# A nanobody against an Lrp/AsnC family regulator

The target is an Lrp/AsnC family transcriptional regulator from an Alphaproteobacteria bacterium.

Target sequence: MHCIFVQLRCHPGKTYEVADEIYRREIVSELYSTSGEYDLLMKIYLEDGVDIGKWINDNIANIPGISRSLTTLTFRAF

Starting nanobody, numbered sequentially along the chain: QVQLVESGGGLVQAGGSLRLSCAASGRGFSDLSMGWFRQAQGKEREFVATIFPFGGRAYYTNSVKGRFTISRDDATNTVYLQMNSLKPEDTAIYYCAADRAIFSRRYEDEEQYQYWGQGTQVTVSS

Predicted structure:
Amino acid sequence: MHCIFVQLRCHPGKTYEVADEIYRREIVSELYSTSGEYDLLMKIYLEDGVDIGKWINDNIANIPGISRSLTTLTFRAF
Amino acid sequence: QVQLVESGGGLVQAGGSLRLSCAASGRGFSDLSMGWFRQAQGKEREFVATIFPFGGRAYYTNSVKGRFTISRDDATNTVYLQMNSLKPEDTAIYYCAADRAIFSRRYEDEEQYQYWGQGTQVTVSS
């Protein structure tokens, strides 16, 4: 397994709806409300070999209420 | 920093009800996941229930489903545990817990929770 982070900016007034949908999909290990340029921070564990771009398109990008996203890949721990 | 204070414990007969309260002090209650754990004498502390913020869902350990209800009131910074149909095996110290994650799959793990109350005793007599 490896860990990725996805930050979401939500349309005004849509953050709760987006968070509830993320919760309903059971796709995150942890979810945080954040300040700054983004509204939500997702911590996600994926099985090795998963196509990350496809997985995000299939599981996250189609959630209504997202205006933009930033995916952070992680590498081996030092 | 979050401080948690439980209240509402006491002695009750089997089949009875109690409502526990946990008052949170500090900012950001509306962003906290809140939970209840319990520890019977001589046993490890175990998960009872959790409720996530932002209209989030509540989760329960199997032995309390249908009997206990967790709820939160963000206006008063308080989380509640309504305990109905109490059994002698529900006797324990009940702890309120809180964490900054607004959702975690490890919500049953006490290590996930950063903040803890001092506990309130619930005793259910037969």

All structures and changes in binding here are computational predictions, not measurements.

## CDR2 and CDR3 against the helix and strand

The first design puts methionine in place of the binder's Arg57 and threonine in place of Arg105, and it is predicted to bind more weakly than the start. Arg57, in CDR2, forms a salt bridge with Asp20 and leans on Tyr23, both on a target helix. Arg105, in CDR3, makes a backbone hydrogen bond to the target's Ser29. Methionine cannot keep the salt bridge, but the variant has no reliable placement, so either mutation could be responsible.

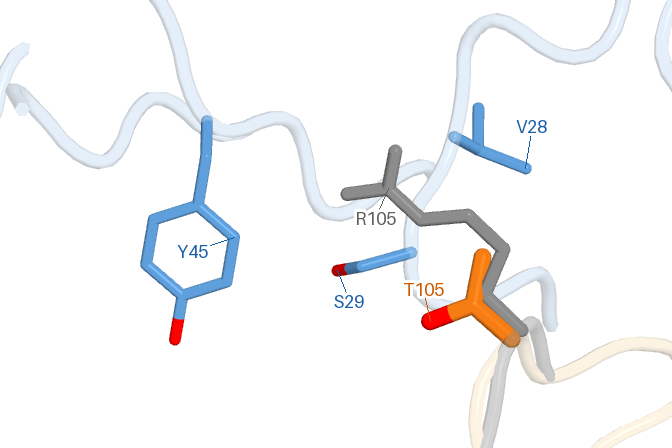
Threonine in place of Arg105 near Val28, Ser29 and Tyr45, with the old side chain gray, the new one orange and target residues blue. Only one of the repeated predictions is pictured each time, with dashes for its possible hydrogen bonds; some don't hold up in repeat predictions, and the text doesn't count them.

Going back to the start, the model suggests that tyrosine in place of Ala101, with methionine in place of Phe103, hinders recognition. Ala101 sits against the target's Tyr32, while Phe103 rests on Tyr23 and Val28 and pairs its backbone with Leu31. Tyrosine may be too large for the alanine's spot, though the new complex is too uncertain to show it.

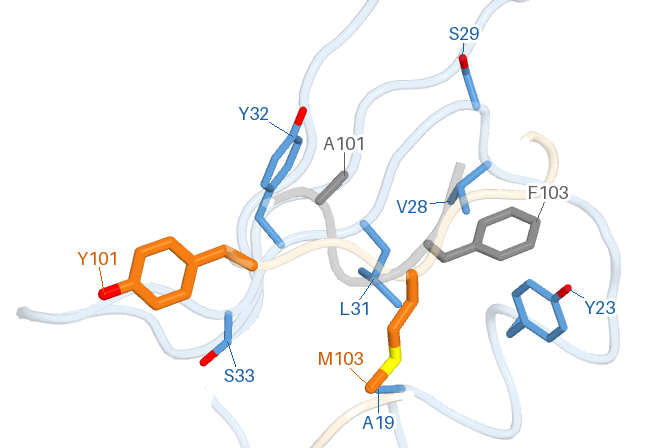
Methionine in place of Phe103 and tyrosine in place of Ala101, with target residues including Tyr23, Val28 and Tyr32.

If you instead put asparagine in place of Arg57 and valine in place of Ile102, predicted binding goes down. Ile102 hydrogen-bonds to Leu31 through its backbone and lies across Leu31, Tyr32 and Ser33 of the target strand. Valine would cover less of that surface and asparagine gives up the charge facing Asp20, but no dependable structure emerges to test either idea.

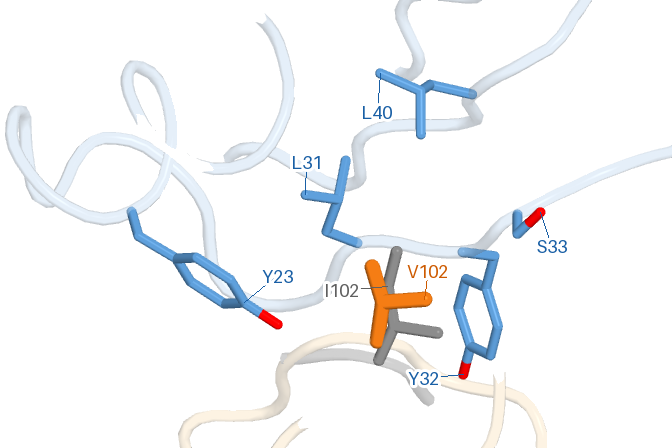
Valine in place of Ile102, with the target's Leu31, Tyr32, Ser33 and Leu40.

Asparagine in place of Tyr59 and valine in place of Ser104 make the starting binder less sticky in the model. Tyr59, in CDR2, has no lasting contact, and Ser104, in CDR3, only grazes the target's Ser29 and Glu30. The variant cannot be placed with confidence, and such slight contacts do not explain why.

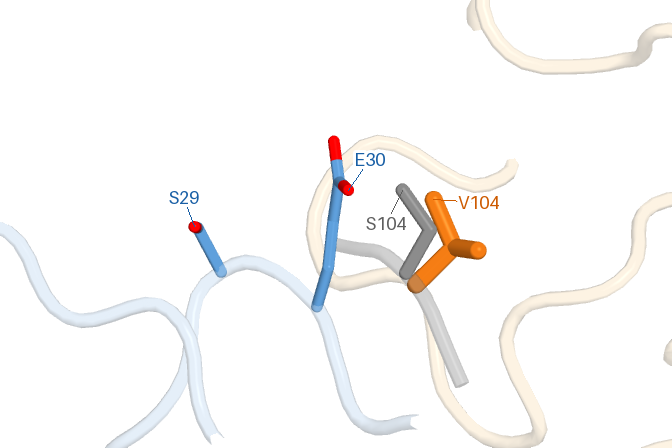
Valine in place of Ser104 beside the target's Ser29 and Glu30.

Relative to the start, methionine in place of Phe103 and lysine in place of Gln112 seem to leave predicted complex formation about the same. Met103 keeps the backbone bond to Leu31 and the contact with Tyr23, but loses Val28. Further along CDR3, Gln112 only brushed the target's Glu30, whereas lysine lies against it and hydrogen-bonds to Tyr32. A loss and a gain may be cancelling. Methionine is tolerated here, which casts suspicion on Tyr101 in the earlier pairing. The start remains the best design so far.

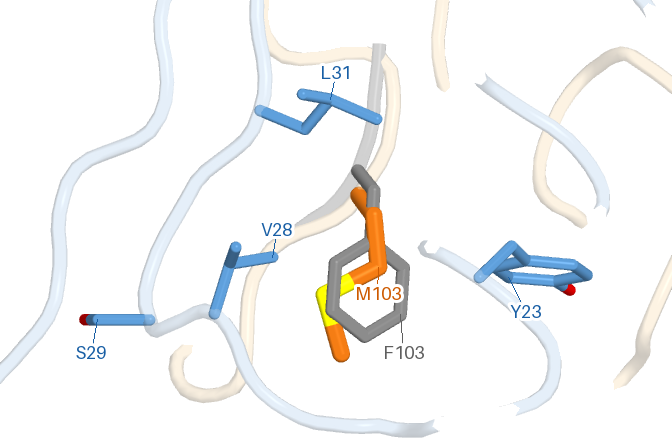
Methionine in place of Phe103, with the target's Tyr23, Val28, Ser29 and Leu31.

## The helix face from Tyr16 to Tyr23

The next design has phenylalanine in place of Pro53, valine in place of Phe54 and tyrosine in place of Phe103, and it is predicted to bind more strongly than the start. Pro53 made no consistent contact, and Phe54 lay against the target's Tyr16 and Ser33. Now Phe53 takes over Tyr16, and the smaller Val54 settles against Ala19 and Asp20. Tyr103 keeps the phenylalanine's contacts and adds Ser29. Fuller coverage of the helix plausibly helps, though the credit cannot be divided. All three mutations are carried forward.

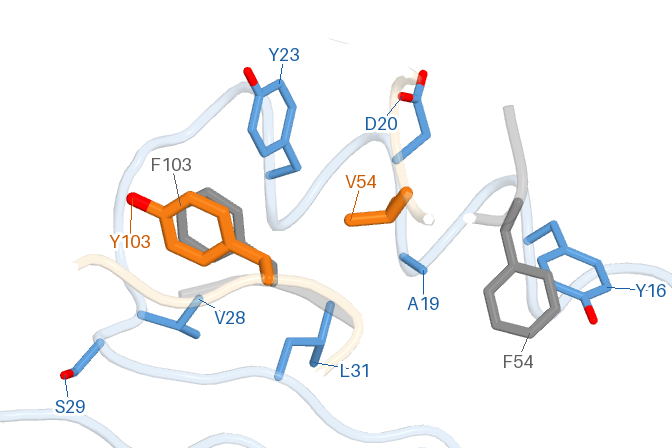
Tyrosine in place of Phe103 and valine in place of Phe54, with target residues including Ala19, Asp20, Tyr23 and Ser29.

On that background, the model suggests that serine in place of Arg57, lysine in place of Arg100 and glutamine in place of Ser104 enhance recognition. Arg57 by now engages Tyr23 rather than Asp20, and serine preserves both the hydrogen bond and the close contact with that tyrosine. Lys100, like the arginine, only skims Tyr32. The clearest change is at 104, where the longer glutamine reaches the target's Glu30, which may account for the gain. This becomes the best design so far.

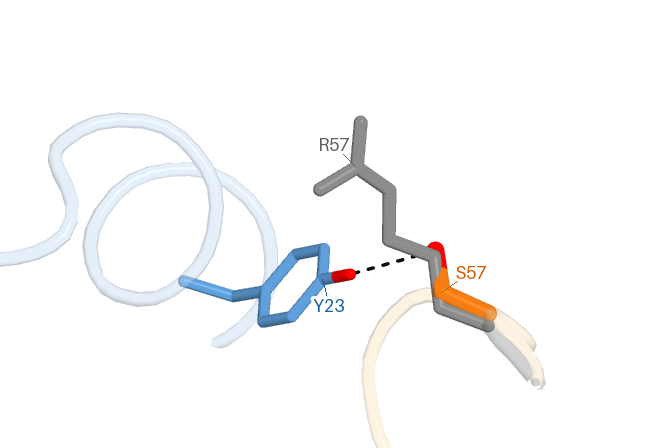
Serine in place of Arg57 beside the target's Tyr23.

If you then put isoleucine in place of Val54, threonine in place of Gly55 and phenylalanine in place of Tyr103, predicted binding falls sharply. Val54 fits against Ala19 and Tyr23, and the Gly55 backbone hydrogen-bonds to Asp20. Phenylalanine served at 103 in the start, so I suspect the added bulk in CDR2, where glycine may allow a turn that threonine resists. With no trustworthy complex, that remains an inference.

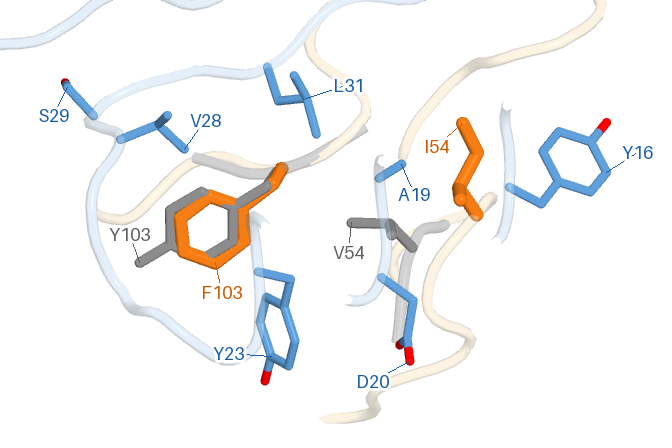
Phenylalanine in place of Tyr103 and isoleucine in place of Val54, with target residues including Ala19, Asp20, Tyr23 and Val28.

Threonine in place of Asp31, leucine in place of Phe53 and tryptophan in place of Tyr103 leave the binder far less sticky in the model than the best design so far. The binder's Asp31, in CDR1, hydrogen-bonded to the target's Tyr16, and threonine does not. Leu53 hardly reaches the ring that Phe53 lay against, and Ser57 loses its packing with Tyr23. Trp103 keeps the tyrosine's contacts, so the damage probably comes from a looser hold on the helix.

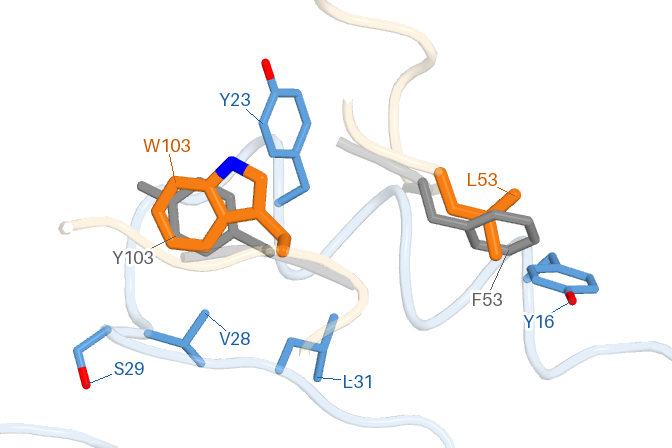
Tryptophan in place of Tyr103 and leucine in place of Phe53, with target residues including Tyr16, Tyr23 and Val28.

Against the same design, methionine in place of Phe53, phenylalanine in place of Ser57 and glutamate in place of Ile102 are predicted to disfavor the complex strongly. The variant finds no convincing placement. All three positions touched the target: 53 at Tyr16, 57 at Tyr23 and 102 along the strand. Forcing a charge against Leu31 and Tyr32 looks especially costly, but it is not tested alone.

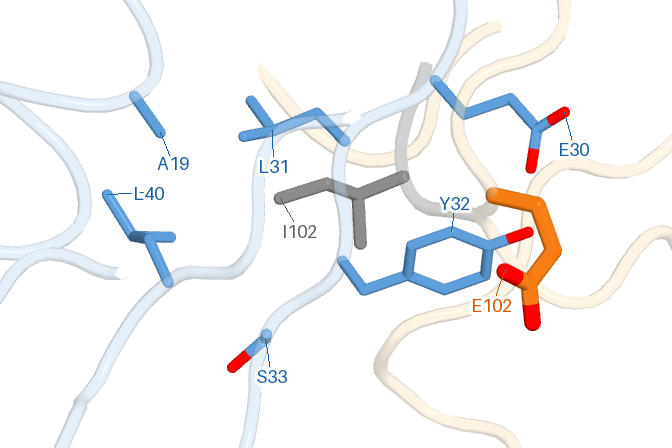
Glutamate in place of Ile102, laid onto the earlier design's pose, with target residues including Leu31, Tyr32 and Ser33.

## Around the target's Tyr23

Another design from the same parent has tyrosine in place of Phe52, threonine in place of Ser57 and glutamate in place of Tyr59, and it is predicted to be a much weaker binder. In the parent, Phe52 lightly touches the target's Tyr23, and Ser57 and Tyr59 hydrogen-bond to it. Glutamate brings negative charge toward a helix already bearing Asp20, and the other mutations may crowd Tyr23. The modelled complex is too uncertain to choose between these explanations.

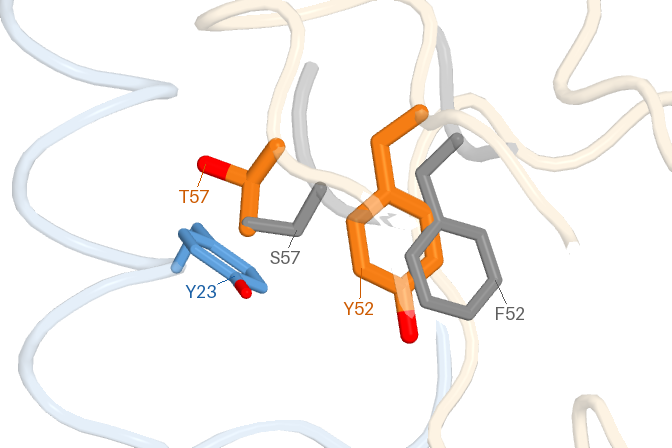
Threonine in place of Ser57 and tyrosine in place of Phe52 around the target's Tyr23.

The model suggests that glycine in place of Ser57, with lysine in place of Tyr59, enhances recognition over the best design so far. Both hydrogen bonds to Tyr23 disappear: Gly57 only grazes it, and Lys59 has no persistent partner. The binder's Phe52, however, now sits firmly against Tyr23. Perhaps clearing its neighbors allows ring-to-ring packing worth more than those bonds. Both mutations are kept.

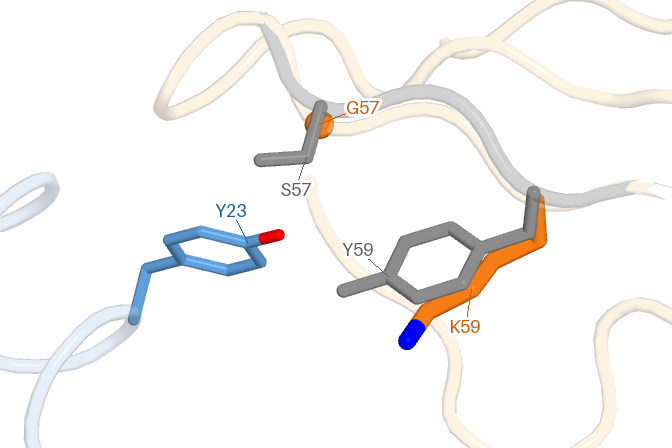
Glycine in place of Ser57 and lysine in place of Tyr59 near the target's Tyr23.

If you now put methionine in place of Phe52 and arginine in place of Tyr103, predicted binding drops steeply. Both of the rings removed lie against the target's Tyr23, and Tyr103 also covers Val28 and Ser29. No reliable complex is predicted, but a charged arginine seems poorly suited to this largely nonpolar patch.

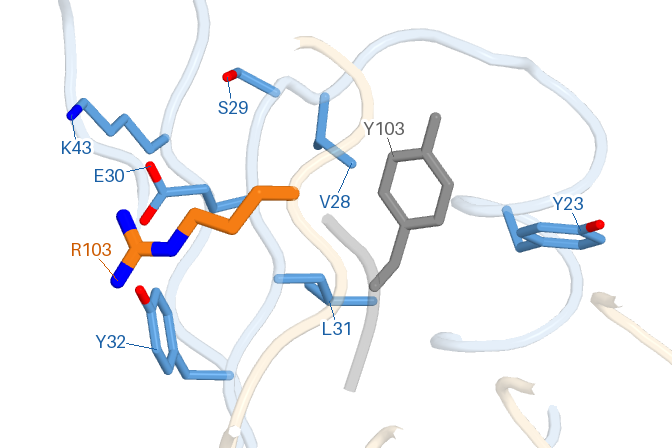
Arginine in place of Tyr103, laid onto the earlier design's pose, with target residues including Tyr23, Val28 and Leu31.

Leucine in place of Phe52 and arginine in place of Phe53 render the best design so far much less sticky in the model. Position 52 loses the target's Tyr23, position 53 loses Tyr16, and Tyr103 slips off Ser29. Neither new side chain finds a stable contact, which suggests that these tyrosines are better met by broad, flat rings.

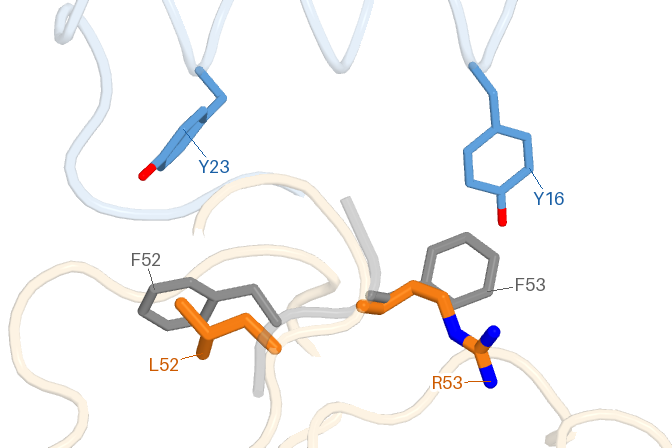
Arginine in place of Phe53 and leucine in place of Phe52, with the target's Tyr16 and Tyr23.

## The acidic side chains Asp20 and Glu30

Relative to the best design so far, tyrosine in place of Gly57 and lysine in place of Gln112 are predicted to favor complex formation. Where glycine hardly reached the target, Tyr57 lies against Asp20 and Tyr23 and hydrogen-bonds to Asp20. Gln112 had no regular partner, but Lys112 forms a salt bridge with Glu30, and Gln104 gains a hydrogen bond to the same glutamate. These gains apparently outweigh losing the Gly55 bond to Asp20 and the Tyr103 contact with Ser29. The two mutations are carried forward together.

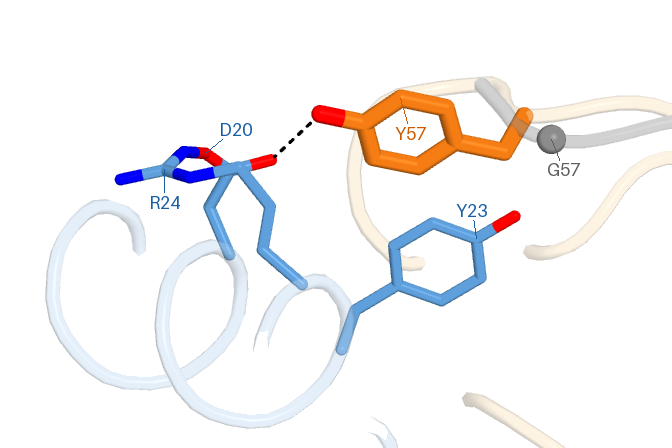
Tyrosine in place of Gly57, with the target's Asp20, Tyr23 and Arg24.

From that design comes one with proline in place of Glu111 and aspartate in place of Lys112, predicted to be a far weaker binder. Glu111 has no enduring target contact, but Lys112 is paired with Glu30, which aspartate would repel. Proline may also distort CDR3. The variant cannot be placed reliably, so the two effects stay entangled.

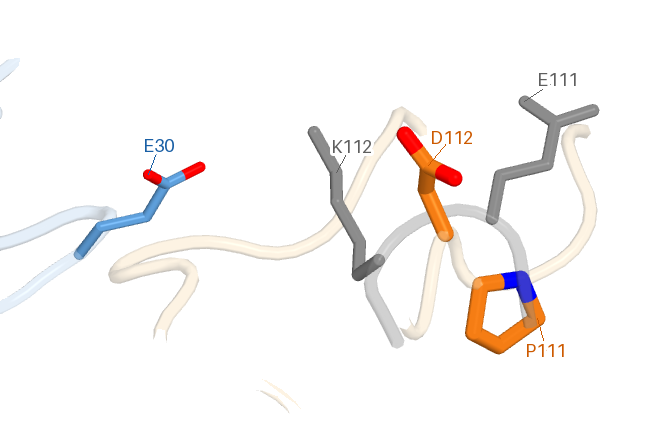
Aspartate in place of Lys112 and proline in place of Glu111, laid onto the earlier design's pose, with the target's Glu30.

## The whole interface

The best design overall is the one that brings in Tyr57 and Lys112, alongside the earlier Phe53, Val54, Lys59, Lys100, Tyr103 and Gln104. It is predicted to bind far better than the start, with a confidently modelled interface.

Final sequence: QVQLVESGGGLVQAGGSLRLSCAASGRGFSDLSMGWFRQAQGKEREFVATIFFVGGYAKYTNSVKGRFTISRDDATNTVYLQMNSLKPEDTAIYYCAADKAIYQRRYEDEEKYQYWGQGTQVTVSS

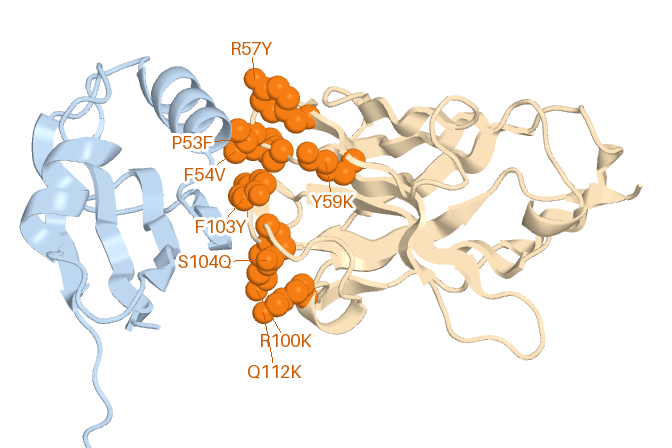
The final complex, with the target pale blue, the binder pale orange and side chains that differ from the start as orange spheres.

On the target helix, the predictions favor aromatic cover from the binder: Phe53 against Tyr16, and Phe52, Tyr57 and Tyr103 around Tyr23, with Tyr57 also bonding to Asp20. A compact Val54 suits the space by Ala19, with glycine kept at 55.

Along the target strand, they favor a small Ala101 against Tyr32 and a hydrophobic Ile102 across Leu31 to Ser33. Backbone hydrogen bonds from 102 and 103 to Leu31, and from Arg105 to Ser29, hold CDR3 in place. The target's Glu30 is best met by a hydrogen-bond donor at 104 and a positive charge at 112.

The predictions argue against removing the rings at 52 and 53, adding bulk at 54, 55 or 101, putting a charge at 102 or 103, and introducing acids at 59 or 112. Every mutation was made in combination with others, so these preferences are inferred from groups.